# Fitting a nanobody to an S4 domain protein

How does a binder grip a surface where charged side chains, exposed backbone and hydrophobic residues lie side by side? Each needs a different partner, and burying a polar group without one is costly. That is the problem posed by this site on an RNA-binding S4 domain-containing protein from Lysinibacillus.

Target: MFLKPEEQLEIIQKGVDKIVNEGEMLAKFDHSSKKQIPDNIPSMLIEIGKESVLDIIPSLIAKNYIKSKSEFMRLIKQNDVSLNGGKLTVDDTDKILMNEEVLQIGKKRFIRFIK

Starting nanobody: QVQLVESGGGLVQAGDSLRLSCAASGRTFSDYAMGWFRQALGKEREFVAVISWFGGWTYYTDSVKGRFTISRDNAKNTVYLQMNSLKPEDTAVYYCARYRRFGGANYEDVNAVDYWGQGTQVTVSS

The two are predicted to dock like this:
């Protein structure tokens, strides 16, 4: 079967996305071909509107999402942490979590904050 | 201040392809998820596609899956929408969108967007 150039580009880009999102995240998207974000993201209870990113670090450690505050700050500095699809920076760590936010740590770990 | 400038729209025939571009001003582009919305005459603005800040994941509305591809080049502060196998139903003004980083992950909601482009017209004739 012959593919149009545009279809070839789409296949290449999905391959690149797969490499970046590898492991568990892309496999979950493959189970739901219409979604790139996993449907069954683990949830963590927080006080929405009262807790910052910095305030939830002990809970992230307790649940084994990260090993330490130092590890988390290093991941942020390395641009390995996203919030709602945007980059989480060091300057963002004092900002309050205002809604159901989705934290991504590395390529494989997603956490949804809930009330 | 952020400006988003779309280009690449035009008049094409059904089955054709178009590639839209959105150039963003400012150095903060690479920190944000970006997307495309569209608005057909007489209809509400609707979600088309979103891409994470580093290009790691994408999401599409059902009617464009398999035909449209969103991508980005952070070195050029540009987001793209490759539109293949265009249909008359794809006729709309296409808007580039920058999502806020805080305030939830509902990418289909226009209220998740903090900056819009001016739009570029895509017209697909039969």
């Amino acid at each position: 079967m012959f593919l149009k150039p545009e279809e070839q580009l789409e296949i290449i880009q999905k391959g690149v996305d797969k490499i970046v999102n590898e492991g568990e995240m892309l496999a979950k998207f493959d189970h739901s071909s219409k979604k790139q974000i996993p449907d069954n993201i683990p949830s963590m209870l927080i006080e929405i509107g009262k807790e910052s990113v910095l305030d939830i670090i002990p809970s992230l450690i307790a649940k084994n999402y990260i090993k330490s505050k130092s590890e988390f700050m290093r991941l942020i500095k390395q641009n390995d942490v996203s919030l709602n699809g945007g980059k989480l920076t060091v300057d963002d760590t004092d900002k309050i979590l205002m809604n159901e936010e989705v934290l991504q740590i590395g390529k494989k770990r997603f956490i949804r904050f809930i009330k | 201040q952020v400006q988003l400038v779309e280009s690449g729209g035009g008049l094409v025939q059904a089955g054709d392809s178009l590639r839209l571009s959105c150039a963003a001003s400012g150095r903060t582009f690479s920190d944000y998820a970006m997307g495309w919305f569209r608005q057909a005459l007489g209809k509400e603005r609707e979600f088309v596609a979103v891409i994470s800040w580093f290009g790691g994941w994408t999401y599409y509305t059902d009617s464009v899956k398999g035909r449209f591809t969103i991508s980005r080049d952070n070195a050029k502060n540009t987001v793209y929408l490759q539109m293949n196998s265009l249909k008359p139903e794809d006729t709309a003004v296409y808007y580039c969108a920058r999502y806020r980083r805080f305030g939830g992950a509902n990418y289909e909601d226009v209220n998740a967007v903090d900056y819009w482009g001016q739009g570029t017209q895509v017209t697909v004739s039969s």

Nothing here is measured: all structures and binding effects are computed. Numbering is sequential along each chain, not by antibody convention. Substitutions are always in the binder, and the residues it contacts are the target's. The template is the best design so far, initially the starting nanobody.

## Design 1

Problem: Were the binder to carry Y32S+G56A+F102L, how would it fare against the template?

Solution: Likely far worse, with no reliable pose. In the template, CDR3's Phe102 rests against target Leu83, Leu88, Asp92 and Lys95, while Tyr32 and Gly56 contribute little contact. The smaller leucine may underfill that patch.

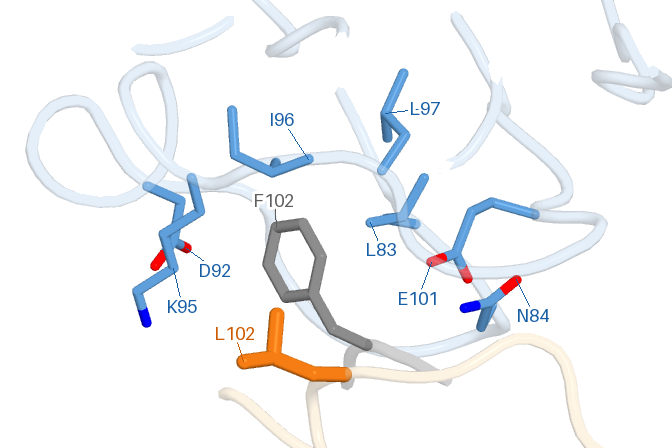
F102L on the template's pose near Leu83 and Lys95, with the old side chain gray, the new orange and target residues blue. Dashes in these pictures mark polar contacts in a single prediction; some don't hold up in repeat predictions, and the text doesn't count them.

## Design 2

Problem: Does S52R+G56P+Y107K gain or lose affinity?

Solution: It is predicted to lose a great deal, and its placement is uncertain. CDR2's Ser52 sits against target Gly85, where arginine may not fit, and proline could distort the loop. Tyr107, which hydrogen-bonds to the Asn84 backbone, also changes.

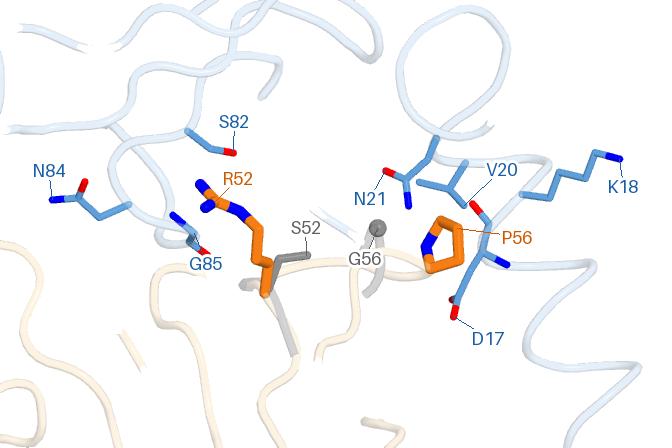
S52R and G56P on the template's pose, with target Ser82, Asn84 and Gly85.

## Design 3

Problem: Is W57F+Y107F+V110P predicted to strengthen or weaken binding?

Solution: To weaken it sharply, leaving no dependable pose. Trp57 hydrogen-bonds to target Gln104, and Tyr107 to Asn84; phenylalanine's side chain can do neither. Val110 has no stable contact.

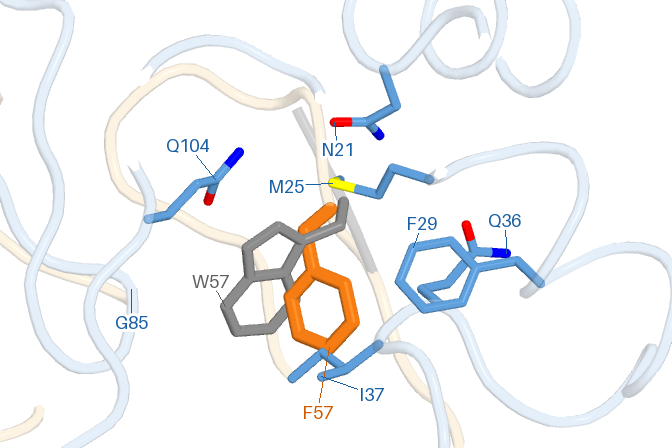
W57F on the template's pose, with target Gln36, Ile37 and Gln104.

## Design 4

Problem: How would F54N+T58V+R101L fare?

Solution: Likely far better, and it becomes the template. Arg101 forms a salt bridge with target Asp92 but lies near the like-charged Lys95. Leu101 gives up both, packing against Leu83, Gly86 and Asp92 and retaining the backbone hydrogen bond to Asn84.

The pose shifts, and Phe102 now also reaches Ile96 and Leu97. In CDR2, where Thr58 only grazes Gln36, Val58 meets Lys34 and pairs backbones with Lys35. Asn54 makes no lasting contact. Better nonpolar packing plausibly outweighs the lost salt bridge, though no substitution is tested alone.

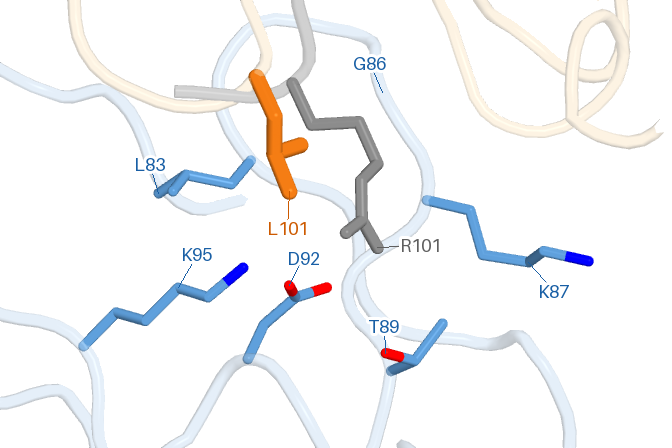
R101L beside target Leu83, Gly86, Asp92 and Lys95.

## Design 5

Problem: Does S52T+R100K+G104N gain or lose affinity?

Solution: The predicted loss is large, with no settled pose. Threonine's extra methyl may crowd target Gly85. Arg100 and Gly104 scarcely engage the target, so contacts say little about their part.

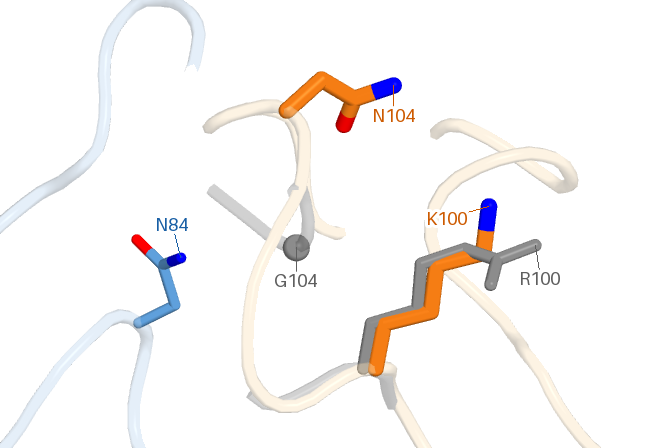
G104N and R100K on the template's pose, with target Asn84.

## Design 6

Problem: Should G103N+A105P+Y107F strengthen or weaken binding?

Solution: Predicted binding weakens greatly, and the pose is unresolved. Gly103's backbone hydrogen-bonds to target Glu101, and an added side chain or nearby proline may disturb that geometry. Tyr107, lying against Ile37 in this template, also loses its hydroxyl.

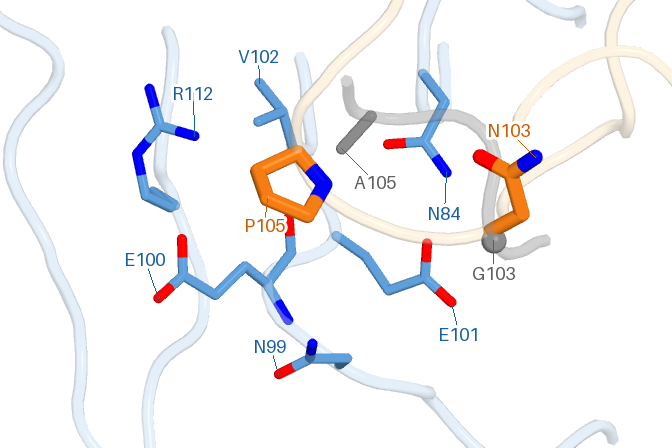
A105P and G103N on the template's pose, with target Asn84, Glu100 and Glu101.

## Design 7

Problem: Were the binder to carry D31Q+G55D+F102H, how would it compare?

Solution: Likely much worse, without a trustworthy pose. Glutamine cannot reproduce the salt bridge from CDR1's Asp31 to target Lys87, and histidine is probably too polar for Phe102's patch. Gly55 has no regular partner.

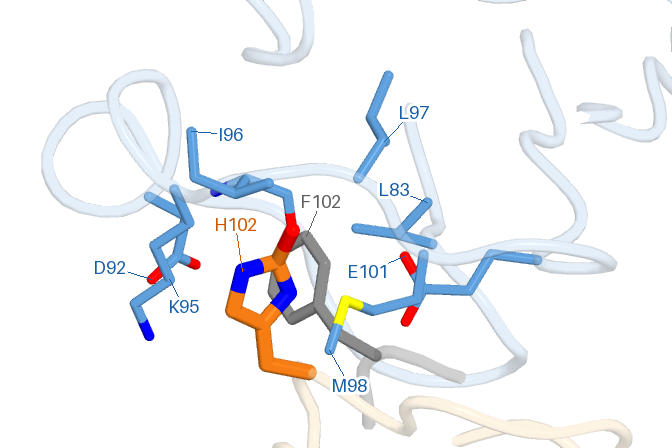
F102H with target Leu83, Ile96 and Leu97.

## Design 8

Problem: Does A33V+S52G+Y59H gain or lose affinity?

Solution: It is expected to lose heavily, and no clear pose emerges. Ala33 and Ser52 both touch target Gly85, so enlarging one and shrinking the other may spoil a close fit. Tyr59, against Met1, changes too.

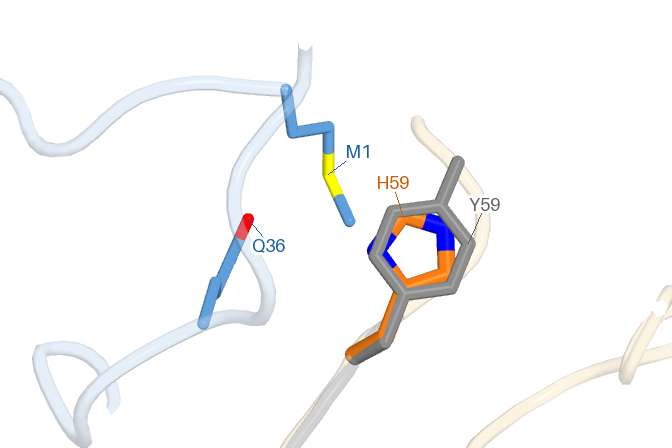
Y59H on the template's pose, with target Met1 and Gln36.

## Design 9

Problem: Is D31W+F102W+G103E predicted to strengthen or weaken binding?

Solution: To weaken it severely, with the pose left in doubt. Trp31 forfeits the charge pairing with target Lys87, Trp102 may be too bulky, and Glu103 would bring negative charge near target Glu101.

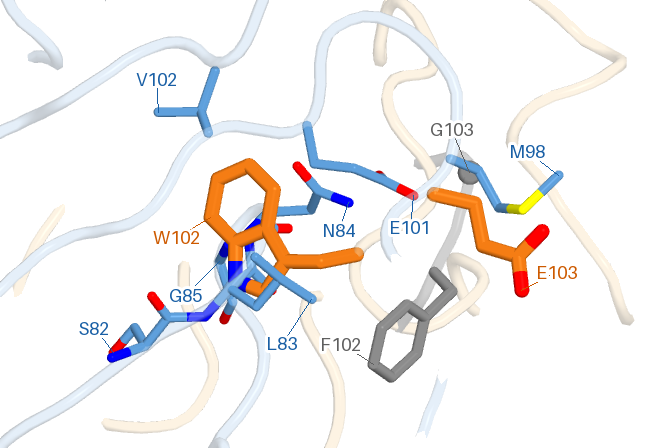
F102W and G103E on the template's pose, with target Leu83, Met98 and Glu101.

## Design 10

Problem: How would W57F+V58T+L101R fare?

Solution: Likely far worse, lacking a reliable pose. Two substitutions reverse changes from design 4, restoring polarity where Val58 and Leu101 pack. The third shrinks a ring touching target Lys35, Gln36, Ile37, Gly85 and Phe110, and removes its hydrogen bond donor. Any could be responsible.

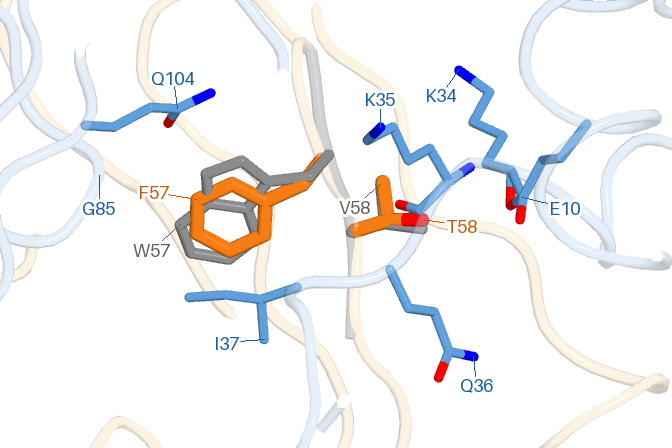
W57F and V58T on the template's pose, with target Lys34, Lys35 and Gln104.

## Design 11

Problem: Does N54S+G104Y+Y107F gain or lose affinity?

Solution: A steep loss is predicted, with no convincing placement. Asn54 and Gly104 make little contact, and phenylalanine could still meet target Ile37, so contacts offer no clear explanation. Tyrosine may simply be too large at binder position 104.

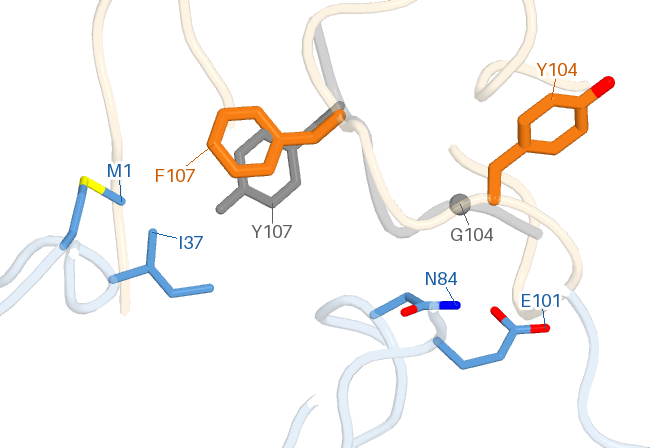
Y107F and G104Y on the template's pose, with target Ile37, Asn84 and Glu101.

## Design 12

Problem: Should D31E+F102W+A105D strengthen or weaken binding?

Solution: Predicted binding is much weaker, and the pose uncertain. Glu31 keeps the charge facing target Lys87 but alters its reach. Trp102 adds bulk, and Asp105 risks repulsion from target Glu100 and Glu101.

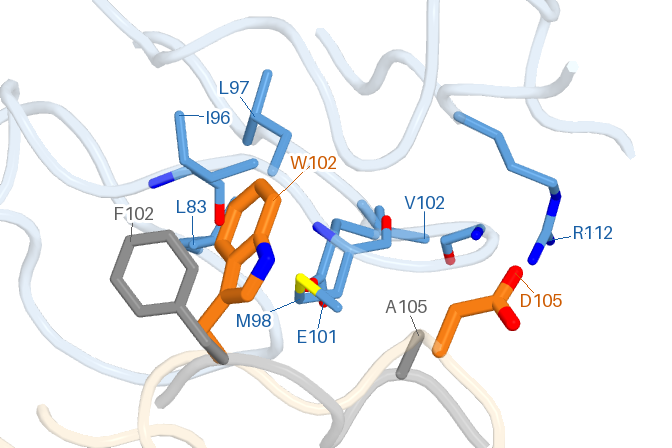
F102W and A105D on the template's pose, with target Leu83, Glu100 and Glu101.

## Design 13

Problem: Were the binder to carry V58L+F102W+A105G, how would it compare?

Solution: Likely far worse, in a shifted pose. Leu58 exchanges packing on target Lys34 for Lys35 and Gln36 and adds a backbone hydrogen bond to Ile37. Gly105's backbone bonds to Asn84 and Glu101. Yet Trp102 retains only Lys95 of phenylalanine's partners, and Leu101 leaves Asp92. The new hydrogen bonds apparently cannot repay the lost packing.

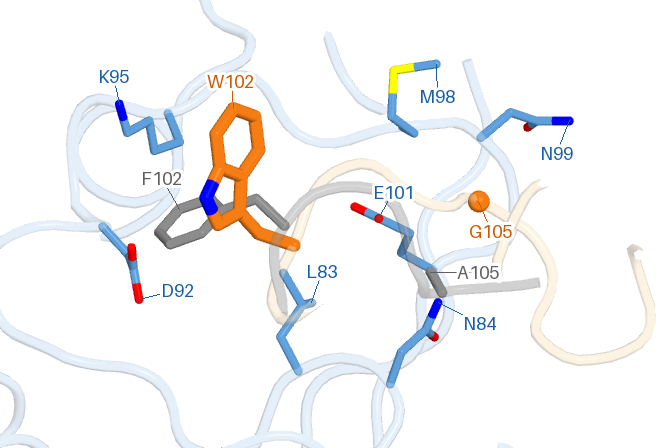
F102W and A105G, with the old binder laid onto the new pose, near target Leu83, Asn84 and Lys95.

## Design 14

Problem: Does D31L+Y32M+S52T gain or lose affinity?

Solution: It is predicted to lose badly, with no dependable pose. Leucine offers no charge to target Lys87, and threonine again adds bulk beside Gly85. Tyr32 only brushes the target.

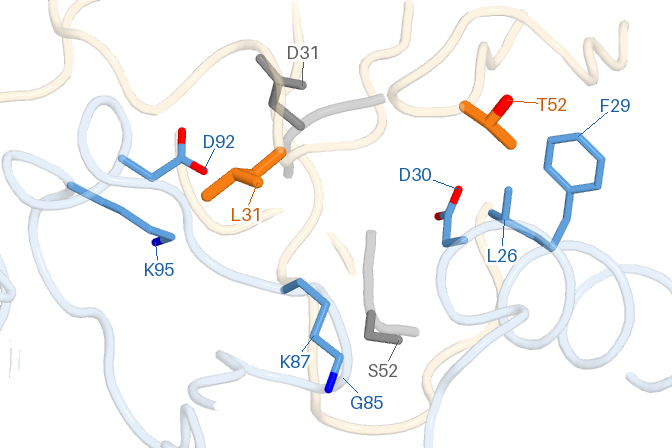
D31L and S52T with target Gly85 and Lys87.

## Design 15

Problem: Is G56Q+L101G+G103R predicted to strengthen or weaken binding?

Solution: To weaken it greatly, leaving the pose undetermined. Gly101 has no side chain to cover target Leu83. Arg103 might pair with Glu101, but both it and Gln56 replace glycines whose flexibility the loops may need.

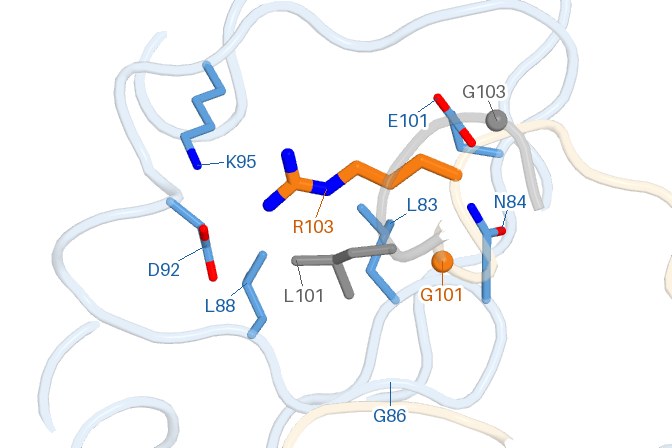
L101G and G103R on the template's pose, with target Leu83, Asp92 and Glu101.

## Design 16

Problem: How would N54D+G104S+Y107K fare?

Solution: Likely better, and it becomes the template. Where Tyr107 rests on target Ile37, Lys107 lies against Asn84 and hydrogen-bonds to its backbone. The pose shifts, bringing Ala105 onto Glu100. Asp54 stays free of stable contacts, and Ser104 remains peripheral. Lysine's donor group may help, but Y107K also appears in design 2, so it guarantees nothing.

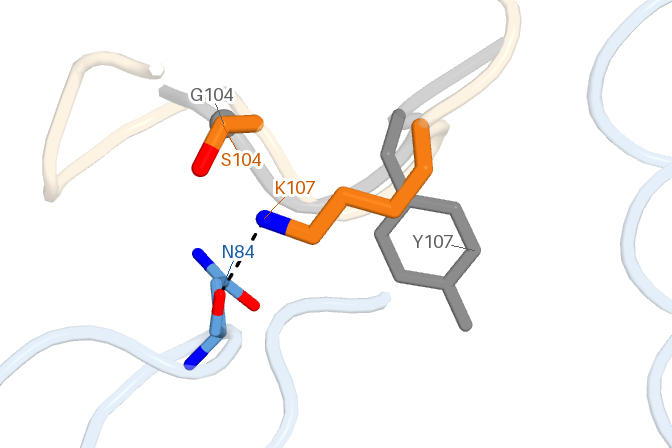
Y107K and G104S, with the old binder laid onto the new pose, near target Asn84.

## Design 17

Problem: Does S30V+F102Y+G103S gain or lose affinity?

Solution: The predicted loss is large, with no settled pose. Phe102 now also touches target Val53, and tyrosine may bury an unpaired hydroxyl in this largely nonpolar patch. Ser103 could disturb the backbone bond to Glu101. Ser30 only skims Lys87.

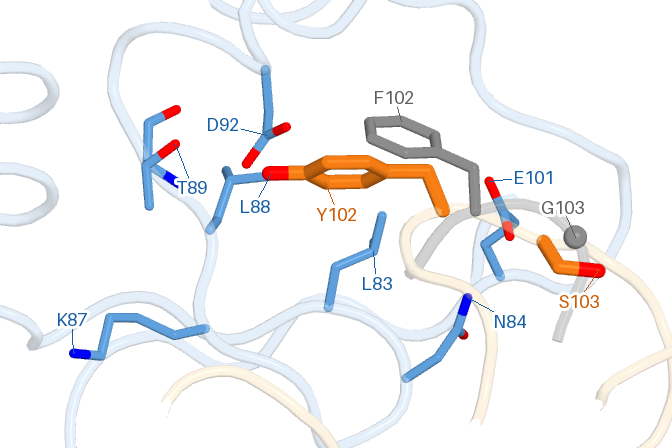
F102Y and G103S on the template's pose, with target Leu83, Asp92 and Glu101.

## What the target asks of a binder

The best overall is design 16, carrying F54D+T58V+R101L+G104S+Y107K. It has a confidently modelled interface and is predicted to bind far better than the starting nanobody.

Final sequence: QVQLVESGGGLVQAGDSLRLSCAASGRTFSDYAMGWFRQALGKEREFVAVISWDGGWVYYTDSVKGRFTISRDNAKNTVYLQMNSLKPEDTAVYYCARYRLFGSANKEDVNAVDYWGQGTQVTVSS

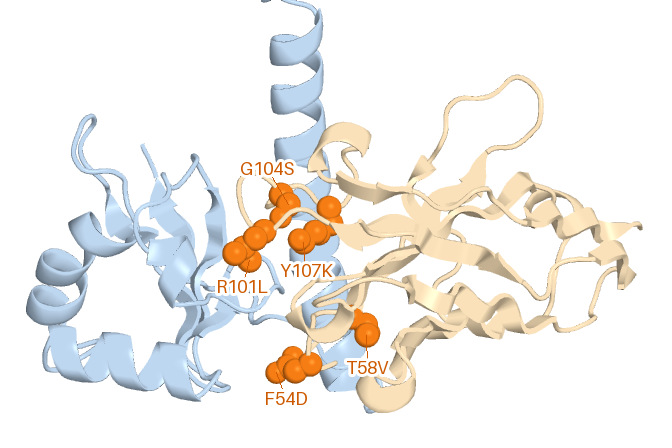
The final complex, target pale blue and binder pale orange, with side chains that differ from the start as orange spheres.

The predictions favor a hydrophobic pair in CDR3: Leu101 against target Leu83 and Leu88, and Phe102 against Val53, Leu83, Ile96 and Leu97. Beside them, Gly103's backbone bonds to target Glu101, Ala105 meets Glu100, and Lys107 supplies a donor to the Asn84 backbone.

In CDR1 and CDR2, they favor acidic Asp31 opposite target Lys87, small Ala33 and Ser52 against Gly85, and nonpolar Val58 on Lys34. Two large rings complete the surface: Trp53, never varied, covers Asn79, Gly86 and Lys87 and hydrogen-bonds to Ser82 and Gly85, while Trp57 covers Ile37 and Gly85.

The predictions argue against resizing or adding polarity to Phe102, giving Gly103 a side chain, or replacing Asp31, Ser52 or Trp57. Every design that does so fares far worse, although each carries other substitutions, so these cautions remain inferences.